Target, a methionyl-tRNA formyltransferase from Atopobiaceae: MAAYGCILPDELLDMFPLGCVNVHASLLPRWRGAAPIQRAVLEGDELAGASIMRVVHELDAGAYCAQVSTAVAGKTSSELLDELGHLGAEALVEAIGRIADGTAVWTEQDESLVTYAHKIEKAEMRLDPADGALVNVRRVLASTDAAPARCEVAGKGVRLMRARTCDDAVAAGEVLVSHGRVALGCADGALEVLDVKPDGKREMQASAWAAGLRADHLAWGRI

Starting binder, a nanobody: QVQLVQSGGGLVQAGGSLRLSCAASVRLFPHYYFGWYRQAPGKQRELVADIISDSYTYYADSGKGRFTISRDNAKNTVYLQMNRLKPEDTAVYYCHADTPRFDSEEAWGQGTQVTVSS

Co-folded model of the target and the binder:
Amino acid sequence: MAAYGCILPDELLDMFPLGCVNVHASLLPRWRGAAPIQRAVLEGDELAGASIMRVVHELDAGAYCAQVSTAVAGKTSSELLDELGHLGAEALVEAIGRIADGTAVWTEQDESLVTYAHKIEKAEMRLDPADGALVNVRRVLASTDAAPARCEVAGKGVRLMRARTCDDAVAAGEVLVSHGRVALGCADGALEVLDVKPDGKREMQASAWAAGLRADHLAWGRI
Amino acid sequence: QVQLVQSGGGLVQAGGSLRLSCAASVRLFPHYYFGWYRQAPGKQRELVADIISDSYTYYADSGKGRFTISRDNAKNTVYLQMNRLKPEDTAVYYCHADTPRFDSEEAWGQGTQVTVSS
């Protein structure tokens, strides 16, 4: 529980009569659960956010008294976590003041609007040419070390660290290498690799990686 | 720091059942997100089941319909009931806990071997 404890020493937990609050990394009631930021990225939400909510017996079901938000488009889950951490901390400080002086306004969650952010499976994060370019890019943006956006390129496993959709005409499962750019063909478009971590190697820019790709028929696929 | 202590594994015949237990050492147990993972030899660790609340559980396809995750807040314990076990369920099973904070800390149980013989 990182609620009011972020400001106070741990021995002040005996102040439970004032209640416990949590900074939940979603715009509740959306994305209750363990992986709210990654699910917001994977689903293509316009906004991600943080809610200052009351701790209750059911996880993430408490009333909230403040919310902050930011745009999701183009950001990684790591970037969003960092940004929402700062915004959430500011909101928490303000909320603690209002809780302490009795001016906080609590909104009960509308159960009909609840969605759940269950833990991320490694398998769902695998990149697949049978899926659309945007879907694959969202996997790259949502990926973590624990659930990496991986694929096989030219017979070797890699993790994509950053990517974007692109207009290159590349058939699903094919790889286009041109002028230091690497594009991967998807079901309905292509993605451009920006940063990559090949298995057994350091993370590198696509231009460095492209220089080492040598095959007569470059292909990529689900690993 | 949360500590997770697992028990309940072992050797079982195909078609049998086992219940895995994961006892947590923290007084704020009800506010952690628990899951079960497994790792077969030569394979990566994979999610098996996830619990957010008594109202929402999630099961990976490998165990859906056969496995049930549950939690007992009074005992600070999470369970995985595994029924109709198959040889392909043979793996080390890990309990996992995650915190509800931005500075998320995760904890793993020590692992419990489950071996299903044909």
């Amino acid at each position: 529980m990182a609620a009011y404890g972020c400001i106070l020493p741990d021995e002040l937990l005996d102040m439970f009569p004032l209640g416990c609050v949590n900074v939940h990394a979603s715009l509740l009631p959306r994305w209750r659960g363990a992986a709210p930021i990654q699910r917001a990225v994977l689903e293509g939400d316009e906004l991600a956010g943080a809610s200052i909510m009351r701790v209750v017996h059911e996880l993430d079901a408490g009333a909230y008294c403040a919310q902050v938000s930011t745009a999701v488009a183009g950001k990684t889950s790591s970037e969003l976590l960092d940004e929402l951490g700062h915004l959430g901390a500011e909101a928490l400080v303000e909320a603690i003041g209002r809780i302490a002086d009795g001016t906080a306004v609590w909104t009960e969650q509308d159960e009909s609007l609840v969605t759940y952010a269950h833990k991320i499976e490694k398998a769902e994060m695998r990149l697949d040419p049978a899926d659309g370019a945007l879907v694959n890019v969202r996997r790259v943006l949502a990926s973590t070390d624990a659930a990496p956006a991986r694929c096989e390129v030219a017979g070797k496993g890699v993790r994509l660290m950053r990517a974007r959709t692109c207009d290159d005409a590349v058939a699903a499962g094919e790889v286009l290498v041109s002028h230091g750019r690497v594009a991967l063909g998807c079901a309905d478009g292509a993605l451009e690799v920006l940063d990559v971590k090949p298995d057994g190697k350091r993370e590198m820019q696509a231009s460095a990686w492209a220089a080492g790709l040598r095959a007569d028929h470059l292909a990529w696929g689900r690993i | 720091q949360v500590q997770l202590v697992q028990s309940g594994g072992g050797l079982v015949q195909a078609g049998g059942s086992l219940r895995l237990s994961c006892a947590a050492s923290v007084r704020l147990f009800p506010h952690y997100y628990f899951g079960w993972y497994r790792q077969a030899p030569g394979k990566q660790r994979e999610l098996v089941a996830d619990i957010i609340s008594d109202s929402y559980t999630y099961y990976a396809d490998s165990g859906k319909g056969r496995f049930t995750i549950s939690r007992d807040n009074a005992k600070n314990t999470v369970y995985l009931q595994m029924n109709r076990l198959k040889p392909e369920d043979t793996a080390v099973y890990y309990c996992h806990a995650d915190t509800p904070r931005f500075d998320s800390e995760e904890a793993w149980g020590q692992g419990t071997q489950v071996t299903v013989s044909s």

The site consists mostly of target loops, around Ile7 to Pro9, Arg32 to Ala34, Val55 to Asp60 and Tyr116 to Glu121. Both chains are numbered sequentially, without an antibody numbering scheme. All structures and effects on binding are computed, not measured. Each trial mutates the baseline, the best binder so far, and is compared with it.

## Trial 1: Y56I+F102S

In the binder, CDR2 Tyr56 rests against target Tyr116, and CDR3 Phe102 against a largely hydrophobic patch including target Val23, Ala25, Leu81 and Leu84. How does Y56I+F102S affect recognition?

Prediction: Recognition suffers badly, and no reliable pose emerges. Serine probably cannot cover that patch as phenylalanine does, though either mutation could be responsible.

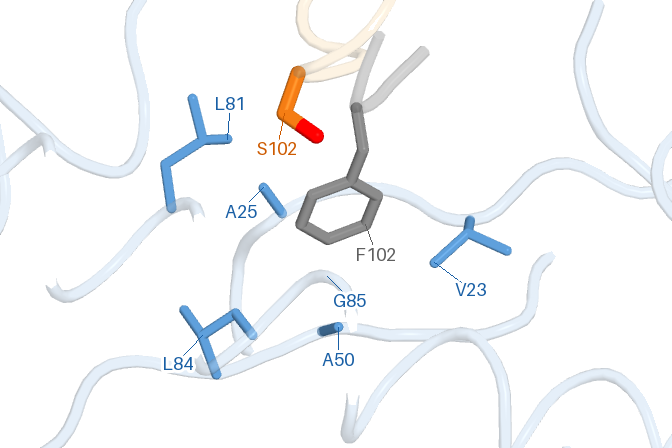
F102S on the baseline's pose near target Val23, Ala25 and Leu84, with the old side chain gray, the new one orange and target residues blue. Throughout, dashed lines are the polar contacts of just the one model drawn; the description keeps to bonds found in a majority of the models.

## Trial 2: Y56S

Binder Tyr56 leans on target Tyr116. Should Y56S keep, gain or lose binding?

Prediction: It is likely to gain binding, and becomes the baseline. Ser56 still touches target Tyr116, and both it and binder Asp50 now hydrogen-bond to target His118. The smaller hydroxyl-bearing side chain may let CDR2 fit more snugly.

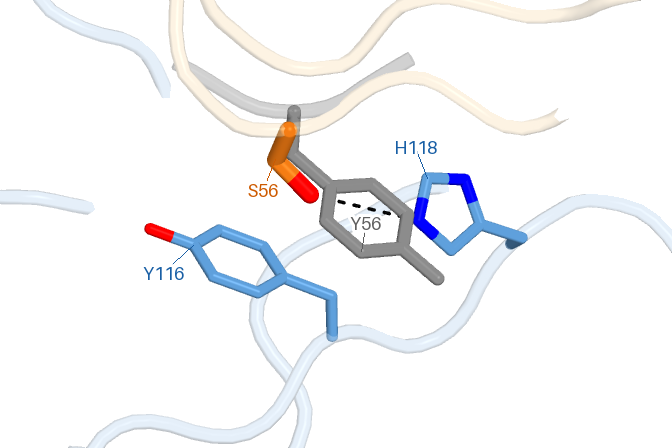
Y56S beside target Tyr116 and His118.

## Trial 3: H31N+R101Y+F102L

The binder's CDR1 His31 contacts target Ile7 and Val55, while CDR3 Arg101 and Phe102 share target Leu81. Does H31N+R101Y+F102L make a weaker binder?

Prediction: Yes, a weaker one. Asn31 only grazes the target, Tyr101 meets target Asn22, and Leu102 keeps most of the hydrophobic patch but not Leu81. Thinner packing may explain the loss, though no mutation is isolated.

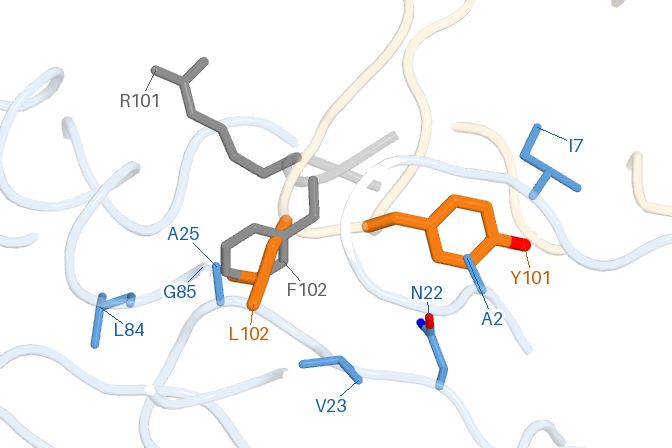
F102L and R101Y near target Asn22, Val23, Ala25 and Leu84.

## Trial 4: Y58R

Binder Tyr58, in CDR2, lies against target His118 and Glu121, hydrogen-bonding to the latter. What does Y58R do to recognition?

Prediction: Recognition suffers. Arg58 forms salt bridges with target Glu121 and Glu124 but approaches the positively charged target Arg39. The pose shifts, and binder Tyr33 loses contacts with target Asp60 and Lys119. In this baseline, those costs seem to outweigh the salt bridges.

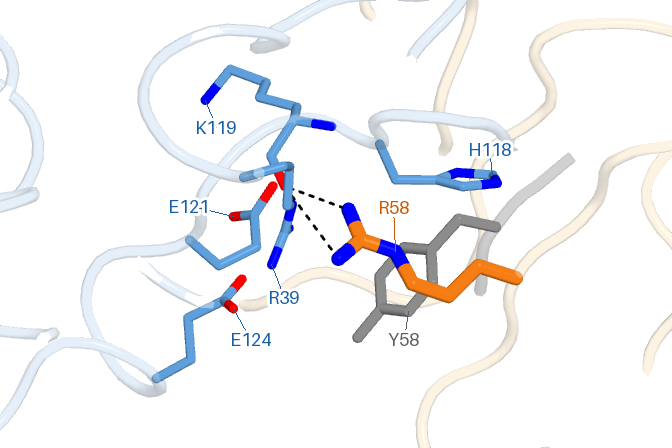
Y58R among target Arg39, His118, Glu121 and Glu124.

## Trial 5: L28T+P30G+F102L

In the binder's CDR1, Leu28 contacts target Ile7, and Pro30 brushes target His57 and Leu59. Binder Phe102 covers the hydrophobic patch. Is L28T+P30G+F102L expected to keep, gain or lose binding?

Prediction: It is likely to lose a great deal. Thr28 makes no lasting contact, Gly30 skims target Tyr4 to Ile7, and Leu102 retains only target Ala25 and Gly85. Shrinking two hydrophobic anchors together is a plausible cause.

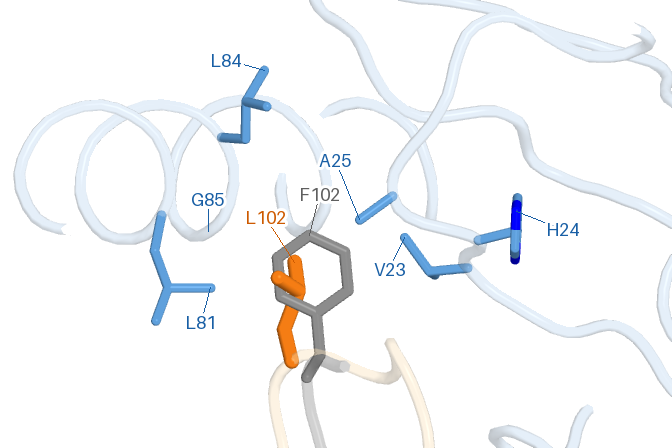
F102L near target Val23, Ala25, Leu81 and Gly85.

## Trial 6: P30G+H31N+Y58R

Binder Pro30 lightly touches target His57 and Leu59, His31 contacts target Ile7 and Val55, and Tyr58 lies on target His118 and Glu121. Does P30G+H31N+Y58R weaken the binder?

Prediction: No, it strengthens it, and this becomes the baseline. In a shifted pose, Gly30 forms a backbone-to-backbone hydrogen bond with target Leu59, and Asn31 bonds to the backbone of target Val56 and His57. Arg58 pairs with target Glu124 and bonds to the Lys119 backbone.

Y58R alone is unfavorable, so the CDR1 pair appears to tip the balance. Glycine brings flexibility and the backbone NH that proline lacks, while asparagine's amide suits exposed backbone.

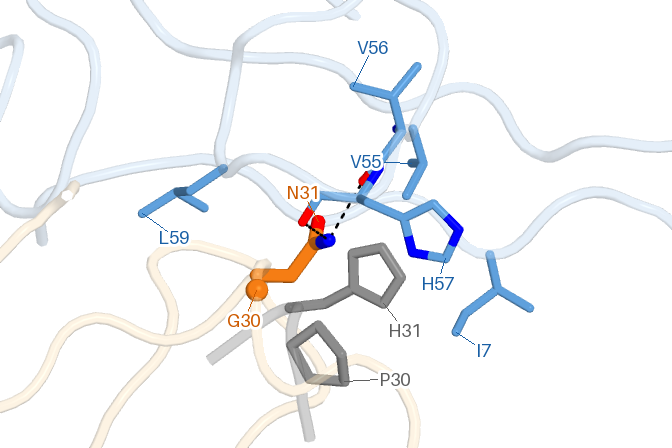
H31N and P30G beside target Val56, His57 and Leu59.

## Trial 7: I52L+T57A+R58E

In the binder's CDR2, Ile52 nestles against target Gly33, Tyr116 and His118, Thr57 grazes His118, and Arg58 pairs with target Glu124. How does I52L+T57A+R58E affect recognition?

Prediction: Recognition suffers severely, with no dependable pose. Glu58 would put a negative charge near target Glu121 and Glu124, making repulsion a likely cause, although the other mutations may contribute.

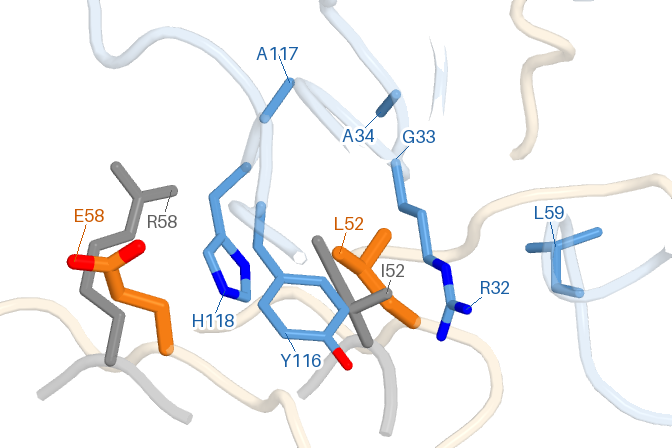
I52L and R58E, with target Gly33, Tyr116 and His118.

## Trial 8: L28W+N31D+R58E

Binder Leu28 just reaches target Val55, Asn31 bonds to the backbone of target Val56 and His57, and Arg58 pairs with target Glu124. Should L28W+N31D+R58E keep, gain or lose binding?

Prediction: It is likely to lose heavily, and the complex has no trustworthy pose. Besides the charge reversal at 58, aspartate lacks asparagine's hydrogen-bond donor, and tryptophan may crowd CDR1. Their separate effects are unknown.

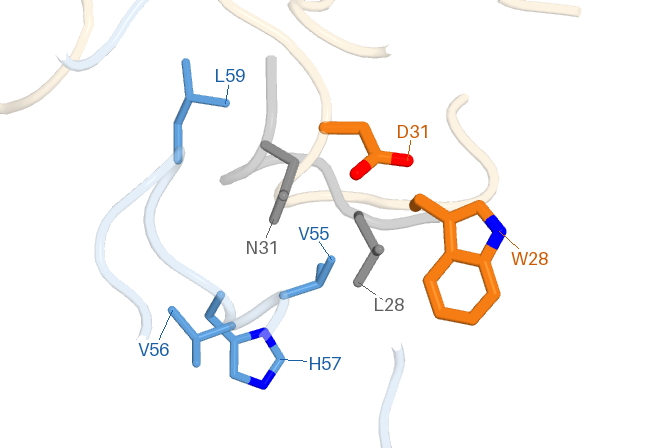
L28W and N31D on the baseline's pose, near target Val55, Val56 and His57.

## Trial 9: S53E

Binder Ser53, in CDR2, touches and hydrogen-bonds to target Tyr116. Does S53E make a weaker binder?

Prediction: Yes, much weaker. Glu53 keeps those contacts and adds a salt bridge to target Arg32, but the pose shifts, and binder Gly30 and Asn31 lose their bonds to the target backbone. Accommodating the longer, charged side chain apparently costs CDR1 its grip.

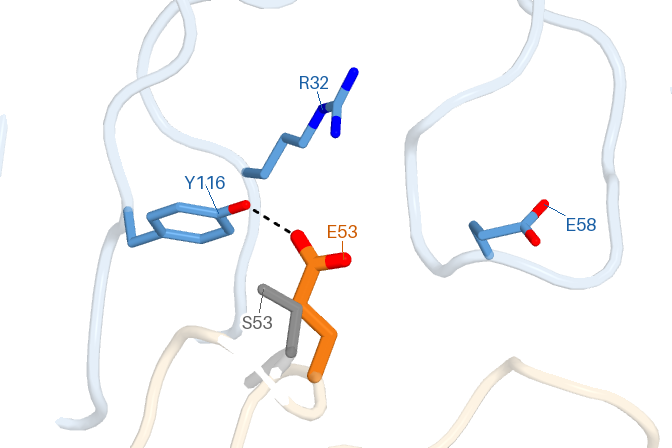
S53E with target Arg32, Glu58 and Tyr116.

## Trial 10: T57A+R101Y

Binder Thr57 grazes target His118, and Arg101 makes only glancing contact with target Gly5 and Asn22. What does T57A+R101Y do to recognition?

Prediction: Recognition improves, and both mutations join the baseline. Tyr101 settles against target Ile7, Asn22, Val55 and Leu59 and hydrogen-bonds to Asp60 through both backbone and side chain. Binder Phe102 gains target Ile7.

Ala57 still makes little contact, so tyrosine probably matters more, with a ring for the hydrophobic residues and a hydroxyl for the acid. It makes none of these hydrogen bonds in trial 3, suggesting that it depends on its surroundings.

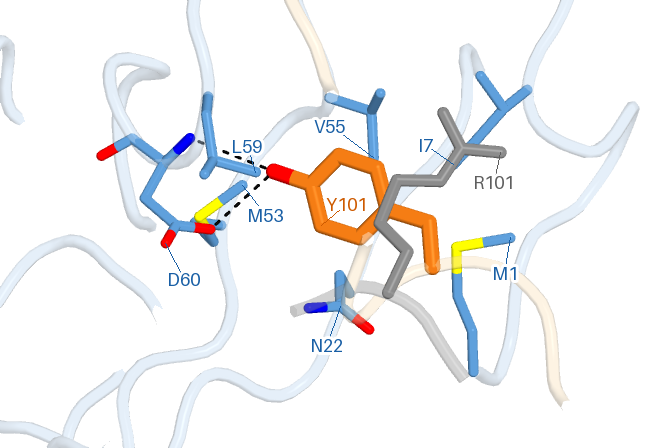
R101Y among target Ile7, Asn22, Val55, Leu59 and Asp60.

## Trial 11: T99F

Binder Thr99, in CDR3, has no persistent contact with the target. Is T99F expected to keep, gain or lose binding?

Prediction: It is likely to lose substantially. Phe99 finds no steady partner either, while binder His96 parts from target Lys119 and binder Phe102 from target Ile7. Direct contacts do not explain this, but the bulky ring may reshape CDR3.

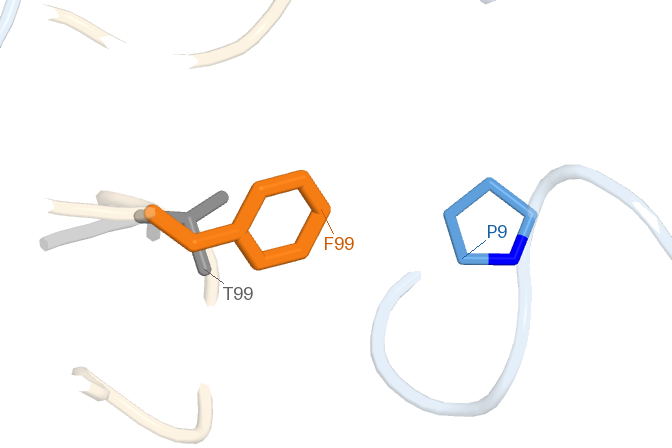
T99F with target Pro9.

## Trial 12: L28I+G30S+A57H

Binder Leu28 now rests on target Leu8, Gly30 bonds to the backbone of target Leu59, and Ala57 brushes target His118. Does L28I+G30S+A57H weaken the binder?

Prediction: Yes, greatly. Ile28 contacts target Ile7 and Leu8, and His57 remains marginal, but binder Ser30 and Asn31 make none of the baseline's bonds to the target backbone. CDR1 may need glycine's flexibility, though the mutations are not separated.

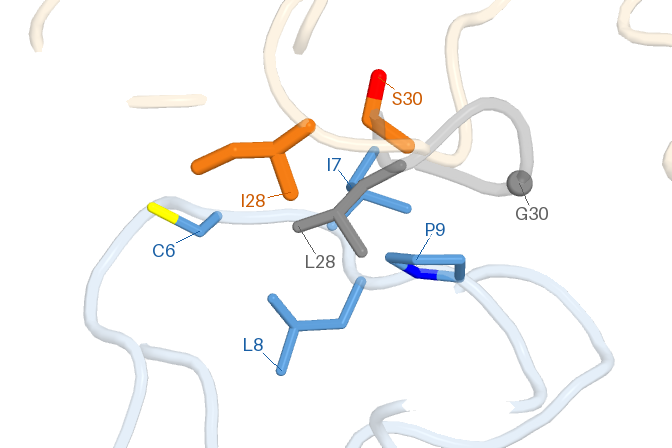
L28I and G30S near target Ile7, Leu8 and Pro9, with the old binder laid onto the new pose.

## Trial 13: Y32F+F102L

Binder Tyr32, in CDR1, has no stable target contact, and Phe102 lies against target Ile7. How does Y32F+F102L affect recognition?

Prediction: Recognition suffers. Phe32 remains unengaged, Leu102 merely skims target Ala3, and binder Tyr101 loses its bonds to target Asp60. The ring at 102 may help position its neighbor, although an indirect effect of Y32F is possible.

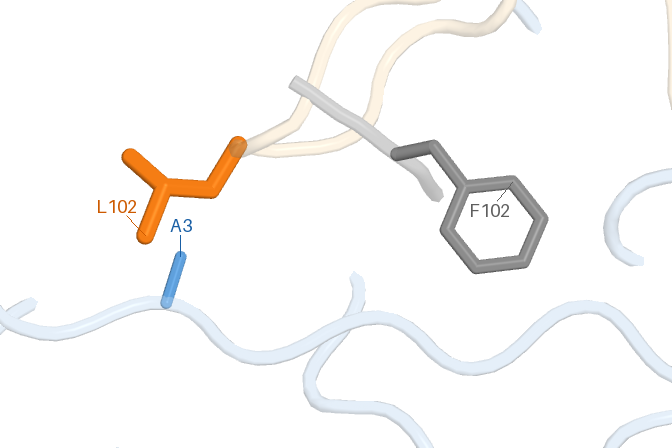
F102L near target Ala3, with the old binder laid onto the new pose.

## Trial 14: L28T

Binder Leu28 sits against target Leu8. Should L28T keep, gain or lose binding?

Prediction: It is likely to lose a great deal. Thr28 holds no steady contact, binder Asn31 loses its bonds to target Val56 and His57, and binder Tyr101 leaves target Leu59. Leucine seems to anchor CDR1 in a way that shorter, polar threonine cannot, which may also help explain trial 5.

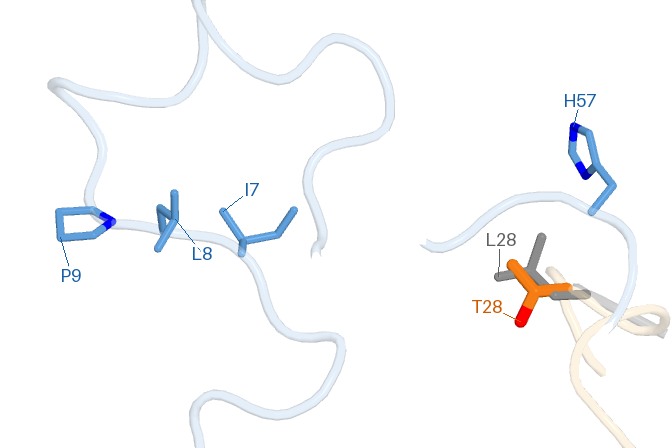
L28T near target Ile7, Leu8 and Pro9.

## Trial 15: Y33R+S56Q+Y101K

The binder's CDR1 Tyr33 contacts target Ala34 and Leu59, Ser56 touches target Tyr116, and Tyr101 spans target Ile7, Asn22, Val55, Leu59 and Asp60. Does Y33R+S56Q+Y101K make a weaker binder?

Prediction: Yes, far weaker, with no convincing pose. Replacing two rings with flexible, charged chains probably strips the packing around target Leu59. Gln56 cannot be judged separately.

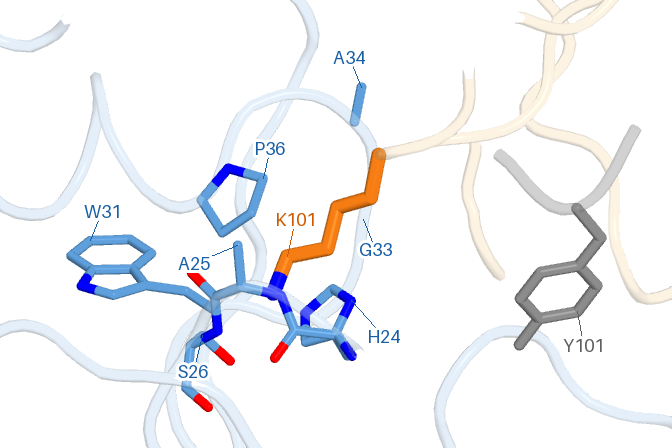
Y101K on the baseline's pose, with target His24, Ala25, Trp31 and Ala34.

## Trial 16: L28N+N31M+S56H

Binder Leu28 contacts target Leu8, Asn31 bonds to the backbone of target Val56 and His57, and Ser56 touches target Tyr116. What does L28N+N31M+S56H do to recognition?

Prediction: Recognition suffers. Binder His56 keeps target Tyr116 and adds a hydrogen bond to His118, but Asn28 and Met31 only graze the target. Losing CDR1's hydrophobic anchor and its amide probably outweighs the new bond.

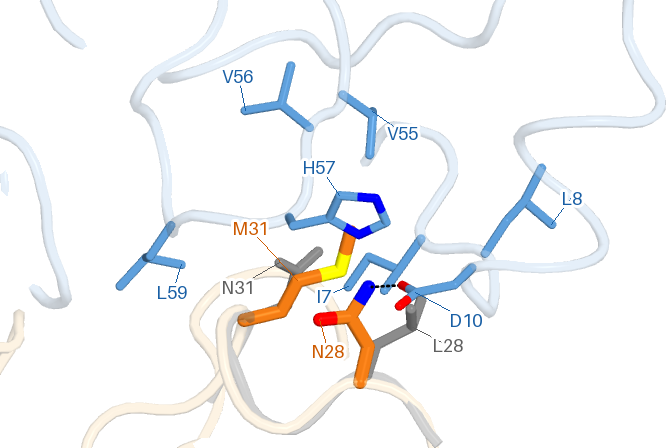
N31M and L28N near target Leu8, Asp10, Val56 and His57.

## What this target wants

The best design comes from trial 10 and carries P30G+H31N+Y56S+T57A+Y58R+R101Y. Its interface is modelled with confidence, and it is predicted to bind far better than the starting nanobody.

Final sequence: QVQLVQSGGGLVQAGGSLRLSCAASVRLFGNYYFGWYRQAPGKQRELVADIISDSSARYADSGKGRFTISRDNAKNTVYLQMNRLKPEDTAVYYCHADTPYFDSEEAWGQGTQVTVSS

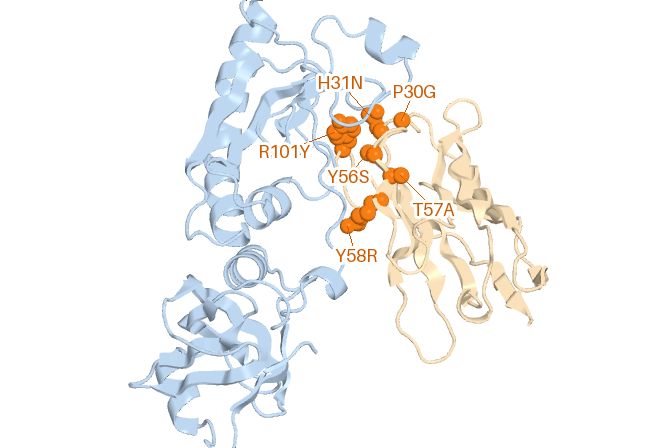
The final complex, with the target pale blue, the binder pale orange and side chains that differ from the start as orange spheres.

In CDR1, the predictions favor leucine at 28 against target Leu8, with flexible Gly30 and the amide of Asn31 engaging the backbone of target Val56, His57 and Leu59. They favor aromatic rings nearby: binder Tyr33 on target Ala34 and Leu59, Tyr101 between the hydrophobic residues and target Asp60, and Phe102 on target Ile7. Most of these preferences rest on combined mutations.

In CDR2, they favor small, polar serines at 53 and 56 beside target Tyr116, with binder Ile52 packing alongside. Arg58 suits target Glu124, but is favored only in the company of Gly30 and Asn31.

They disfavor threonine at 28, glutamate at 53, phenylalanine at 99 and, less certainly, an acid at 58 or a smaller side chain at 102. Above all, they favor preserving CDR1's hydrogen bonds to the target backbone, since variants that give them up fare worse even when they gain a salt bridge.